The target was a transferase from unclassified Flavobacteriales.

Target sequence: MSKDTESKKKYGVRRLINKILQAIAKSSFLSGYMRARIQKLRGVHFDNVGTVFLGEDIIIDGICPSNVSIGDRCIITSGTKILTHFLDTESLSDHADYHFRFYVGKVVIENDVFIGMNCVIAKPVTIGKGAIIGANVVVTKDVPAGAVMVGSSAVNIKNFG

Starting minibinder sequence: HSEEERKERLRRLMEEALRALREGDPDEAERKLEQFLDEVDEEEIEDEEFAVVVIPIIRLIIALRAAQALQ

Backbone model:
Amino acid sequence: MSKDTESKKKYGVRRLINKILQAIAKSSFLSGYMRARIQKLRGVHFDNVGTVFLGEDIIIDGICPSNVSIGDRCIITSGTKILTHFLDTESLSDHADYHFRFYVGKVVIENDVFIGMNCVIAKPVTIGKGAIIGANVVVTKDVPAGAVMVGSSAVNIKNFG
Amino acid sequence: HSEEERKERLRRLMEEALRALREGDPDEAERKLEQFLDEVDEEEIEDEEFAVVVIPIIRLIIALRAAQALQ
């Protein structure tokens, strides 16, 4: 077996392991602290992984997990998705072949951040120390330290009865 | 040296995790796996160790807890 074939085979196995780890990391039958440790195995950076709680059904995008850094004592709750590759909306006029272009970028979550359920980190951002992100928020810009970010609340537009 | 002692300790942690699973104790198995993962350098885990040891232990913890929930 040639050296190139063995290198290509090893790279393919690593990708499969990463996919399996992401599938396992979603499980509600693991502790949130074990789910964080599994994300560390995928390449996510933690200073002190044992202090971080990840809810179930969290997805950290497998394109470049090493671009995600999560600080101490963070709580990221169930269903939140963290992207590591992002659609390039500024070059669409140059797409003669109609293919979308993506770029990679860093997501930095500083110490003591709380992220509510079903959030999407949709751009490269820094979420500042102690910030609180409410449920169902799409984060597209840096969040200042200590900020409390909320999404839209329900609006009653009609009652039947 | 201390590196050889560390590797032996890591091996014992995995043996203890497997023993805990055989005894029906997924919480102890998870604790041992956590200790292993806290001590191991990610660069040191070979793909075969992931496939043969680490991933199967995680899947067994999940399966055992799922089975216990069905009673």

All structures and effects came from comparing computed models of the interface, and none was measured.

## Variant 1

The starting binder received p.Glu34Asp/p.Asp47Trp/p.Phe50Asp/p.Ile61Trp. Its Glu34 and Asp47 had formed salt bridges with target Arg37 and Arg14, respectively. Its Phe50 had rested against target Arg14, Ile17 and Leu41, while its Ile61 had grazed target Phe29 and Leu30.

The combination was predicted to weaken binding greatly and was dropped. No reliable complex emerged. Placing a charge in the phenylalanine's largely hydrophobic site may have contributed.

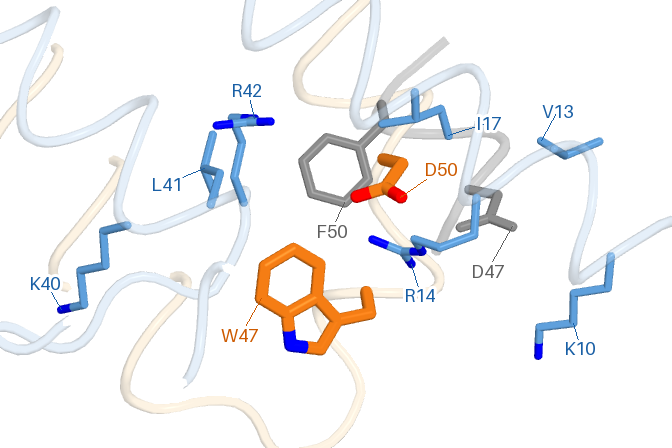
Changes p.Asp47Trp/p.Phe50Asp overlaid on the parent's pose near target Arg14, Ile17 and Leu41, with old side chains gray, new ones orange and target residues blue. Throughout, dashed lines are the polar contacts of just the one model drawn; some don't hold up in repeat predictions, and the text doesn't count them.

## Variant 2

The change p.Glu48Leu replaced a binder glutamate that had no consistent target contact. It was predicted to strengthen binding, and the variant became the parent.

The leucine lay against target Val13, probably adding hydrophobic burial. Binder Ile45 also reached target Leu41, although binder Asp47 lost its salt bridge to target Arg14 and its contact with target Ile17.

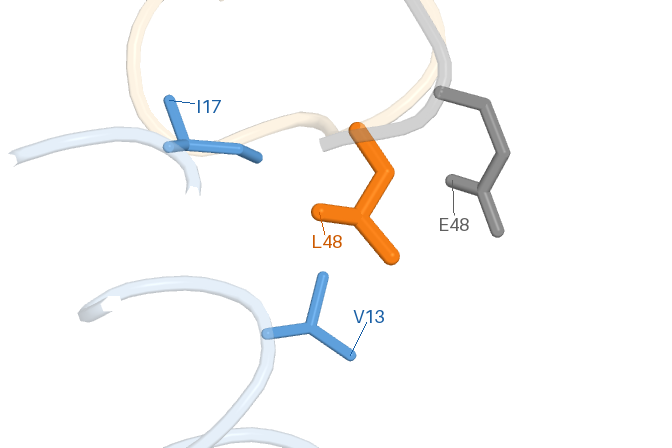
Change p.Glu48Leu beside target Val13 and Ile17.

## Variant 3

Binder Leu37, which had nestled among target Met34, Arg37 and Leu41, underwent p.Leu37Ser. A large weakening of binding was predicted, so the parent stayed.

The serine hydrogen-bonded to target Arg37 but reached neither hydrophobic residue, and binder Glu30 and Glu34 each lost a contact with target Ser31. In this parent, the new bond apparently could not offset those losses.

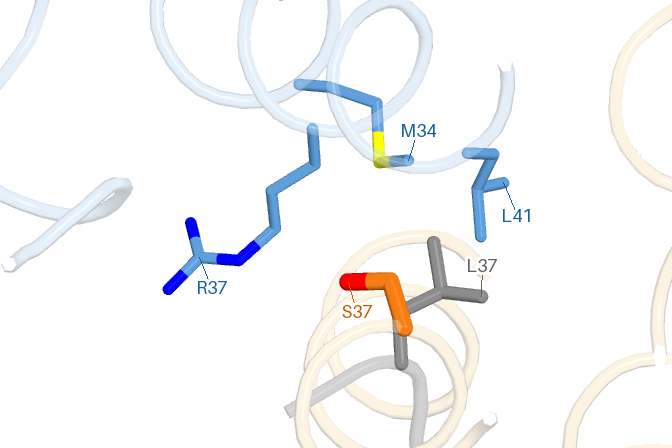
Change p.Leu37Ser with target Met34, Arg37 and Leu41.

## Variant 4

The change p.Glu34Asn removed a binder glutamate that had hydrogen-bonded to target Ser31, touched target Met34 and formed a salt bridge with target Arg37. Binding was predicted to weaken, and the change was not kept.

The asparagine still touched target Arg37 and made a backbone hydrogen bond with it. Being shorter and neutral, it gave up the other interactions, which likely explained the decline.

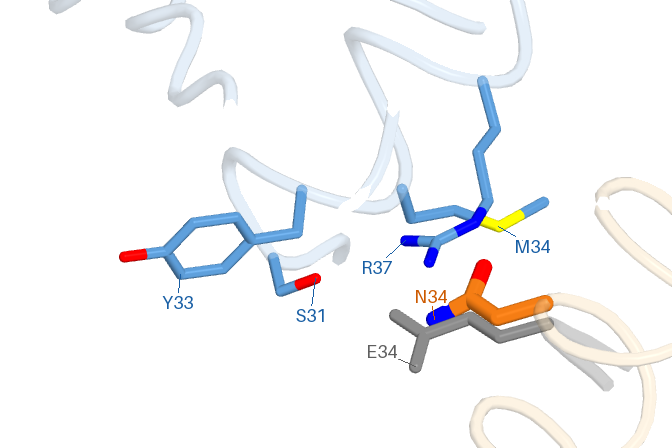
Change p.Glu34Asn near target Ser31, Met34 and Arg37.

## Variant 5

Before p.Glu30Tyr, binder Glu30 had hydrogen-bonded to the backbone of target Ser31 and leaned on target Met34. The change was predicted to weaken binding sharply and was discarded.

The binder could no longer be placed with confidence. A bulky ring was plausibly a poor substitute for a carboxylate at this target loop.

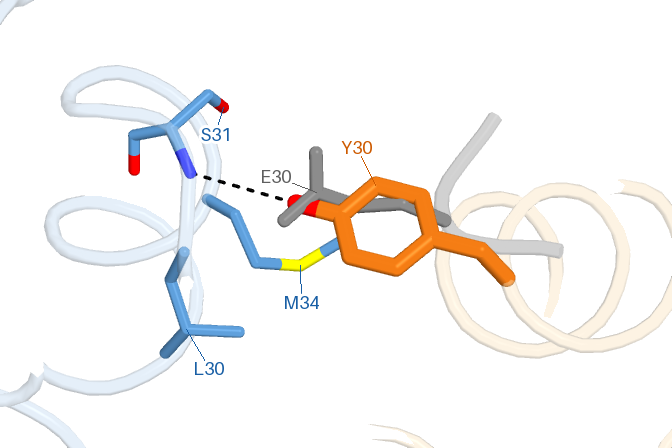
Change p.Glu30Tyr beside target Leu30, Ser31 and Met34.

## Variant 6

This variant carried p.Ile45Val/p.Arg59Trp. Binder Ile45 had contacted target Leu41, and binder Arg59 had only brushed target Ile24.

Predicted binding weakened greatly, leaving the parent in place. Without a dependable model of the complex, neither the shorter valine nor the larger tryptophan could be blamed.

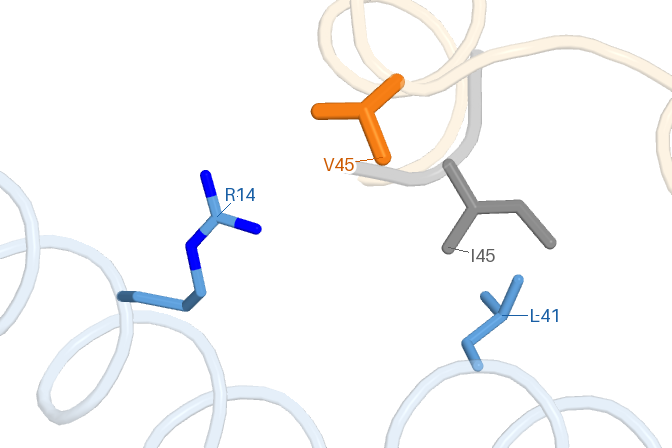
Change p.Ile45Val overlaid on the parent's pose, with target Arg14 and Leu41.

## Variant 7

The change p.Glu34Tyr replaced the binder glutamate that linked target Ser31, Met34 and Arg37. It was predicted to weaken binding severely and was set aside.

The ring lay against target Tyr33, Met34 and Arg37, but the salt bridge and hydrogen bond vanished. Aromatic packing seemed unable to replace those polar interactions.

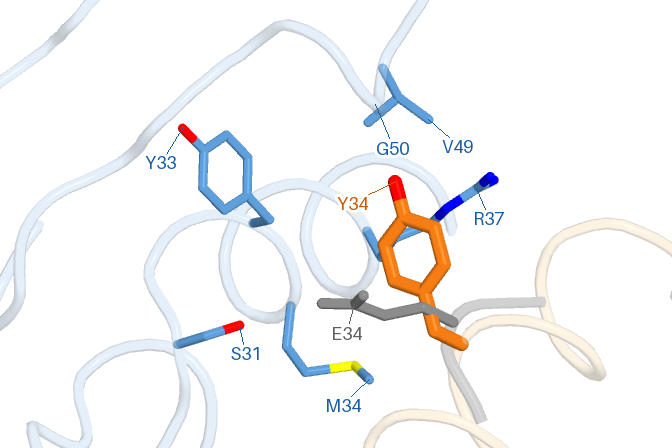
Change p.Glu34Tyr among target Ser31, Tyr33, Met34 and Arg37.

## Variant 8

Next came p.Leu18Gln/p.Glu42Pro/p.Ile45Met/p.Ile58Leu. In the parent, Leu18 and Glu42 had lacked stable target contacts, Ile45 had touched target Leu41, and Ile58 had sat against target Ile24, Leu30 and Ile38.

Together the changes were predicted to strengthen binding, and all four were carried forward. Binder Leu58 added target Met34 to that position's partners, while binder Met45 made no regular contact. Binder Asp47 and Ile61 gained target Ile17 and Leu30, respectively. A closer hydrophobic fit may have helped, but no change was tested alone.

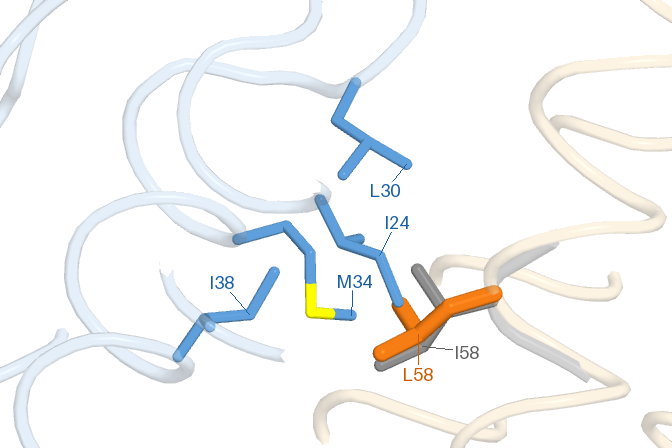
Change p.Ile58Leu against target Ile24, Leu30, Met34 and Ile38.

## Variant 9

The changes were p.Glu30Ser/p.Leu37Lys/p.Asp47Gly/p.Arg59His. On the binder, Glu30 had bonded to the backbone of target Ser31, Leu37 had covered target Met34 and Leu41, Asp47 had touched target Ile17, and Arg59 had skimmed target Ile24.

Binding was predicted to weaken greatly, and none was retained. No credible placement was found. Shortening binder residue 30 and putting lysine beside hydrophobic residues were both possible causes.

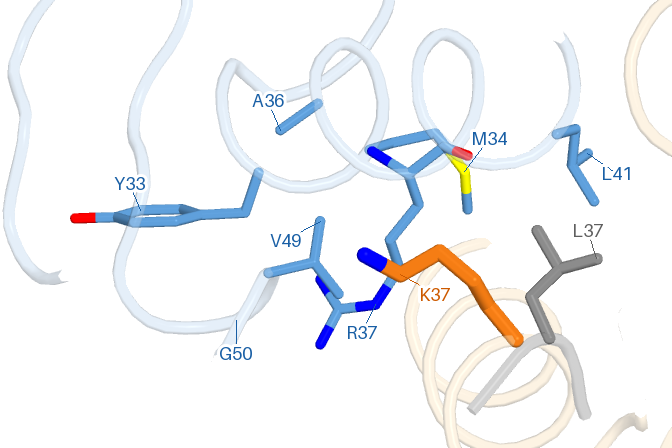
Change p.Leu37Lys overlaid on the parent's pose near target Met34, Arg37 and Leu41.

## Variant 10

This variant combined p.Glu34Asp/p.Asp38Met/p.Ala51Leu/p.Ile62Leu. Both original binder acids had formed salt bridges with target Arg37. Binder Ala51 had touched target Ile17, and binder Ile62 had met target Ser27, Phe29 and Leu30.

The set was predicted to weaken binding markedly and was dropped. Both leucines kept their predecessors' partners. Binder Asp34 retained its salt bridge but lost target Ser31 and Met34, and binder Met38 merely touched target Arg37. The thinner polar network may have mattered.

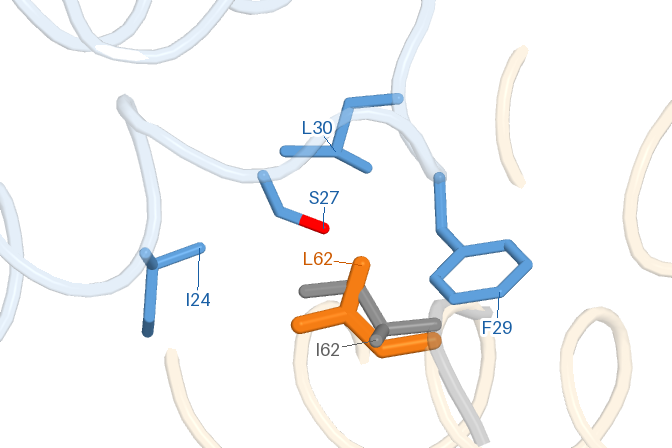
Change p.Ile62Leu with target Ile24, Ser27, Phe29 and Leu30.

## Variant 11

The parent received p.Leu37Lys/p.Ala51Gln/p.Arg59Tyr/p.Ala66Val. Its Leu37 had contacted target Met34 and Leu41, its Ala51 target Ile17, and its Ala66 target Phe29. Its Arg59 had hardly reached target Ile24.

Much weaker binding was predicted, so the parent stood. The modelled complex was too uncertain to interpret, though lysine and glutamine might both have suited their hydrophobic neighbours poorly.

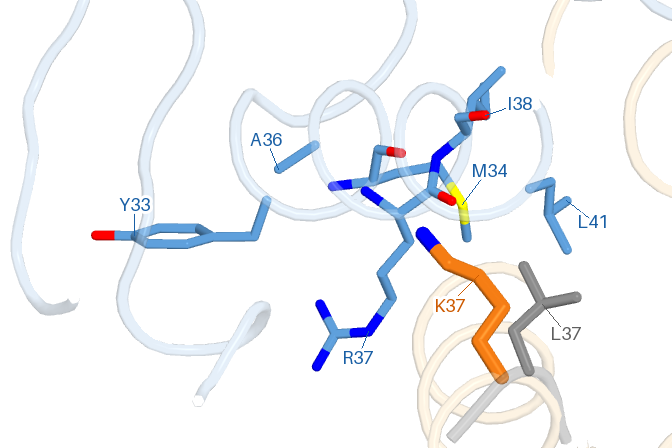
Change p.Leu37Lys overlaid on the parent's pose beside target Met34, Arg37, Ile38 and Leu41.

## Variant 12

The pair p.Leu33Ala/p.Leu37Ser shortened two binder leucines. Both had touched target Met34, and the second also target Leu41. The pair was predicted to strengthen binding, making this the new parent.

Binder Ala33 still met target Met34. Binder Ser37 touched target Arg37 and Leu41 and, like binder Asp38, made a backbone hydrogen bond with target Lys40. Binder Glu30 and Pro42 gained hydrogen bonds with target Ser31 and Arg14, respectively, though some packing was lost elsewhere.

Serine alone had fared poorly in variant 3. The smaller alanine, or the changes inherited from variant 8, perhaps let the helix settle differently.

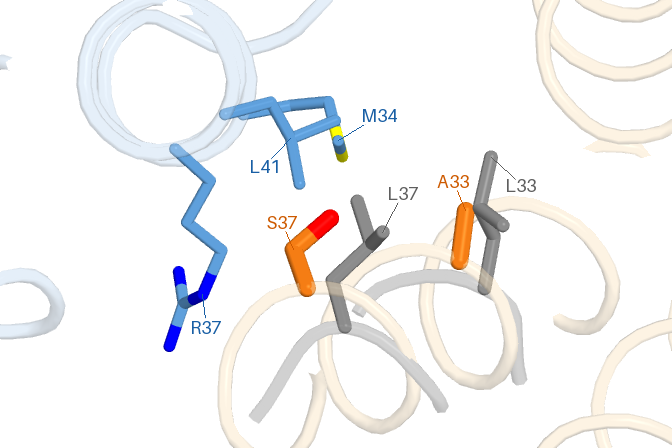
Changes p.Leu33Ala/p.Leu37Ser facing target Met34, Arg37 and Leu41.

## Variant 13

The change p.Glu34Ser replaced a binder glutamate that was still paired with target Arg37. It was predicted to weaken binding and was not adopted.

The serine touched the arginine without forming a salt bridge. No other contact shifted, which pointed to the lost charge pair as the cause.

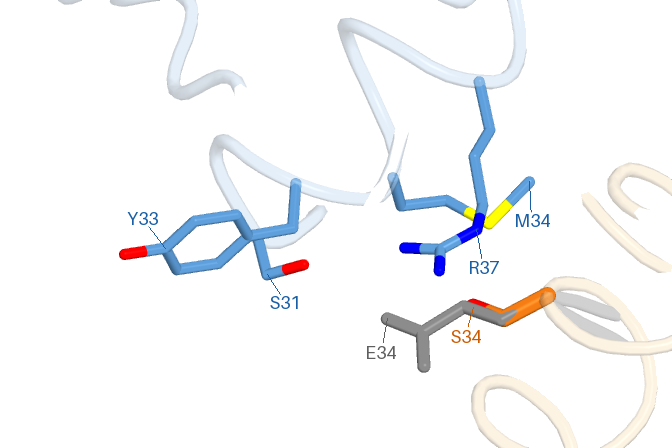
Change p.Glu34Ser near target Ser31, Met34 and Arg37.

## Variant 14

This variant carried p.Glu30Asp/p.Ser37Tyr/p.Glu46Gln/p.Arg59Leu. Binder Glu30 had hydrogen-bonded to target Ser31, and binder Ser37 to target Lys40. Binder Glu46 had formed a salt bridge with target Lys10, and binder Arg59 had rested on target Ile24.

Predicted binding weakened steeply, and the parent was retained. All those polar links disappeared, although the tyrosine contacted target Met34, Arg37 and Leu41 and the leucine kept target Ile24. The polar losses probably outweighed the added packing.

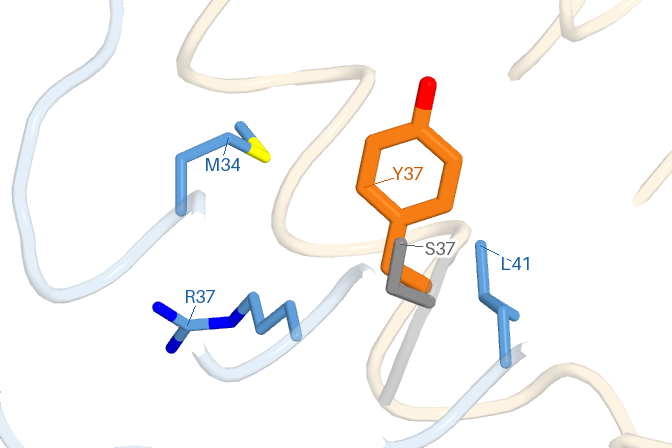
Change p.Ser37Tyr against target Met34, Arg37 and Leu41.

## Variant 15

The changes were p.Glu34Asp/p.Glu43Gln/p.Glu46Gln/p.Ile62Val. Binder Glu34 and Glu46 had paired with target Arg37 and Lys10, respectively. Binder Glu43 had grazed target Arg14, and binder Ile62 had lain against target Ser27, Phe29 and Leu30.

The combination was predicted to weaken binding greatly and was discarded. It yielded no trustworthy arrangement. Reduced negative charge near the target's basic residues was one possible reason.

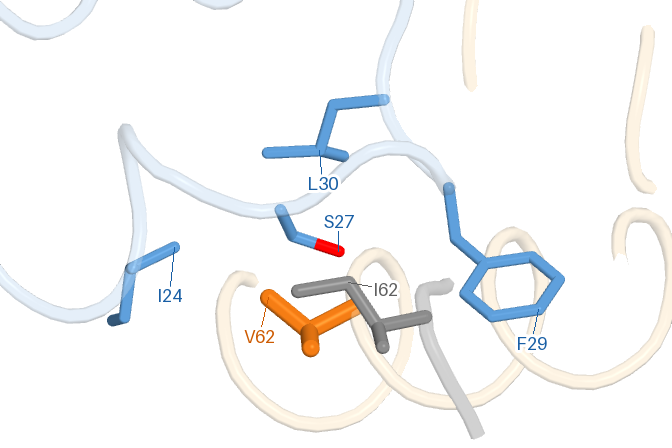
Change p.Ile62Val overlaid on the parent's pose near target Ser27, Phe29 and Leu30.

## Variant 16

The pair p.Glu46Asp/p.Arg65Lys preserved both charges. Binder Glu46 had touched target Arg14 and paired with target Lys10, while binder Arg65 had lain against target Phe29 and hydrogen-bonded to its backbone.

Binding was predicted to weaken substantially, so neither change was kept. The aspartate made only a backbone hydrogen bond with target Arg14, and the lysine touched target Phe29 and Leu30 without hydrogen bonding. Binder Glu30 lost its bonds to target Ser31 as binder Val40 reached target Lys40 and Leu41, suggesting that the binder had shifted.

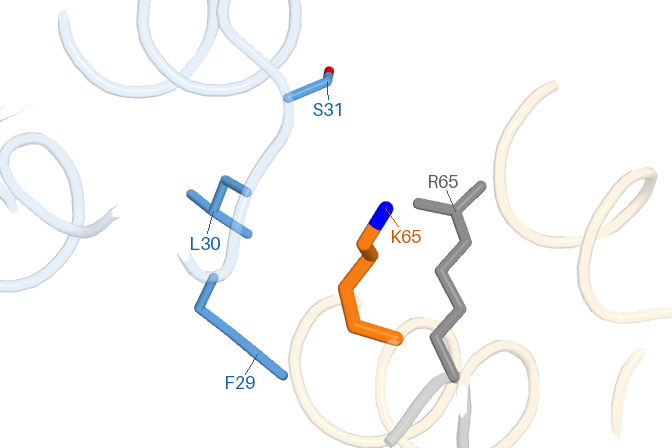
Change p.Arg65Lys near target Phe29, Leu30 and Ser31, with the parent overlaid on the variant's pose.

## Variant 17

In p.Glu39Ala/p.Arg65Lys, the replaced binder glutamate had lacked a lasting target contact, and the arginine had engaged target Phe29. The pair was predicted to weaken binding and was dropped.

The lysine kept both the packing and the backbone hydrogen bond. Binder Ile61 lost target Leu30, while binder Glu30 and Glu34 gained packing. These contacts did not clearly explain the result.

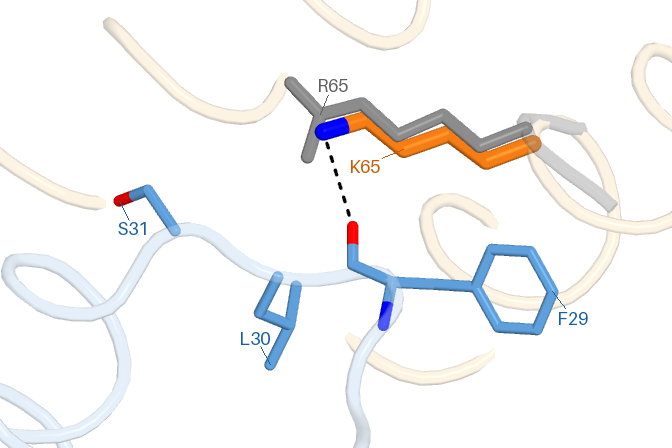
Change p.Arg65Lys beside target Phe29, Leu30 and Ser31.

## Final design

Variant 12 was the best overall and was predicted to bind far more strongly than the start. It carried p.Leu18Gln/p.Leu33Ala/p.Leu37Ser/p.Glu42Pro/p.Ile45Met/p.Glu48Leu/p.Ile58Leu, and its interface was modelled with confidence.

Final sequence: HSEEERKERLRRLMEEAQRALREGDPDEAERKAEQFSDEVDPEEMEDLEFAVVVIPILRLIIALRAAQALQ

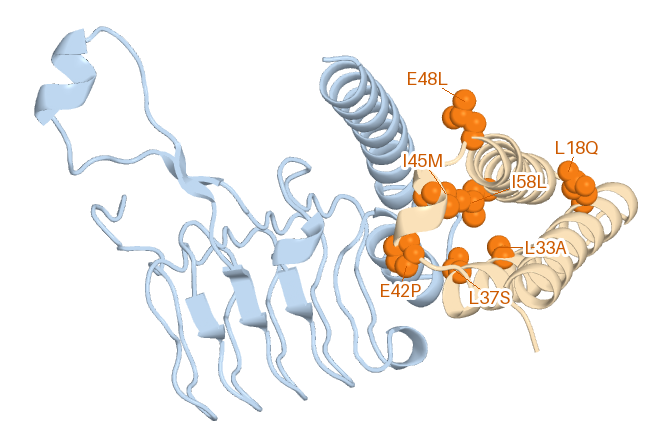
The final complex, with the target pale blue, the binder pale orange and side chains that differ from the start as orange spheres.

## What the predictions favored

The predictions favored acidic binder residues facing the target's polar and basic groups: Glu30 at target Ser31, Glu34 and Asp38 at target Arg37, and Glu46 at target Lys10. The case was clearest for binder Glu30 and Glu34, each tested alone.

Nonpolar binder residues covered the hydrophobic surface. Leucine at binder position 48 helped when introduced beside target Val13, although that contact was not evident in the final model. Binder Ala51, Ile55 and Leu58 lay along target Ile17, Ile20, Ile24, Met34 and Ile38. Binder Ile61, Ile62 and Ala66 covered the target's Phe29–Leu30 loop, where binder Arg65 added a hydrogen bond. Small side chains at binder positions 33 and 37 were favored together, whereas serine at 37 alone was disfavored in an earlier parent.

The predictions argued against tyrosine at binder position 30 and neutral residues at 34. Less certainly, because other changes accompanied them, they also argued against lysine at binder position 37 or 65 and against shortening the interface glutamates to aspartate.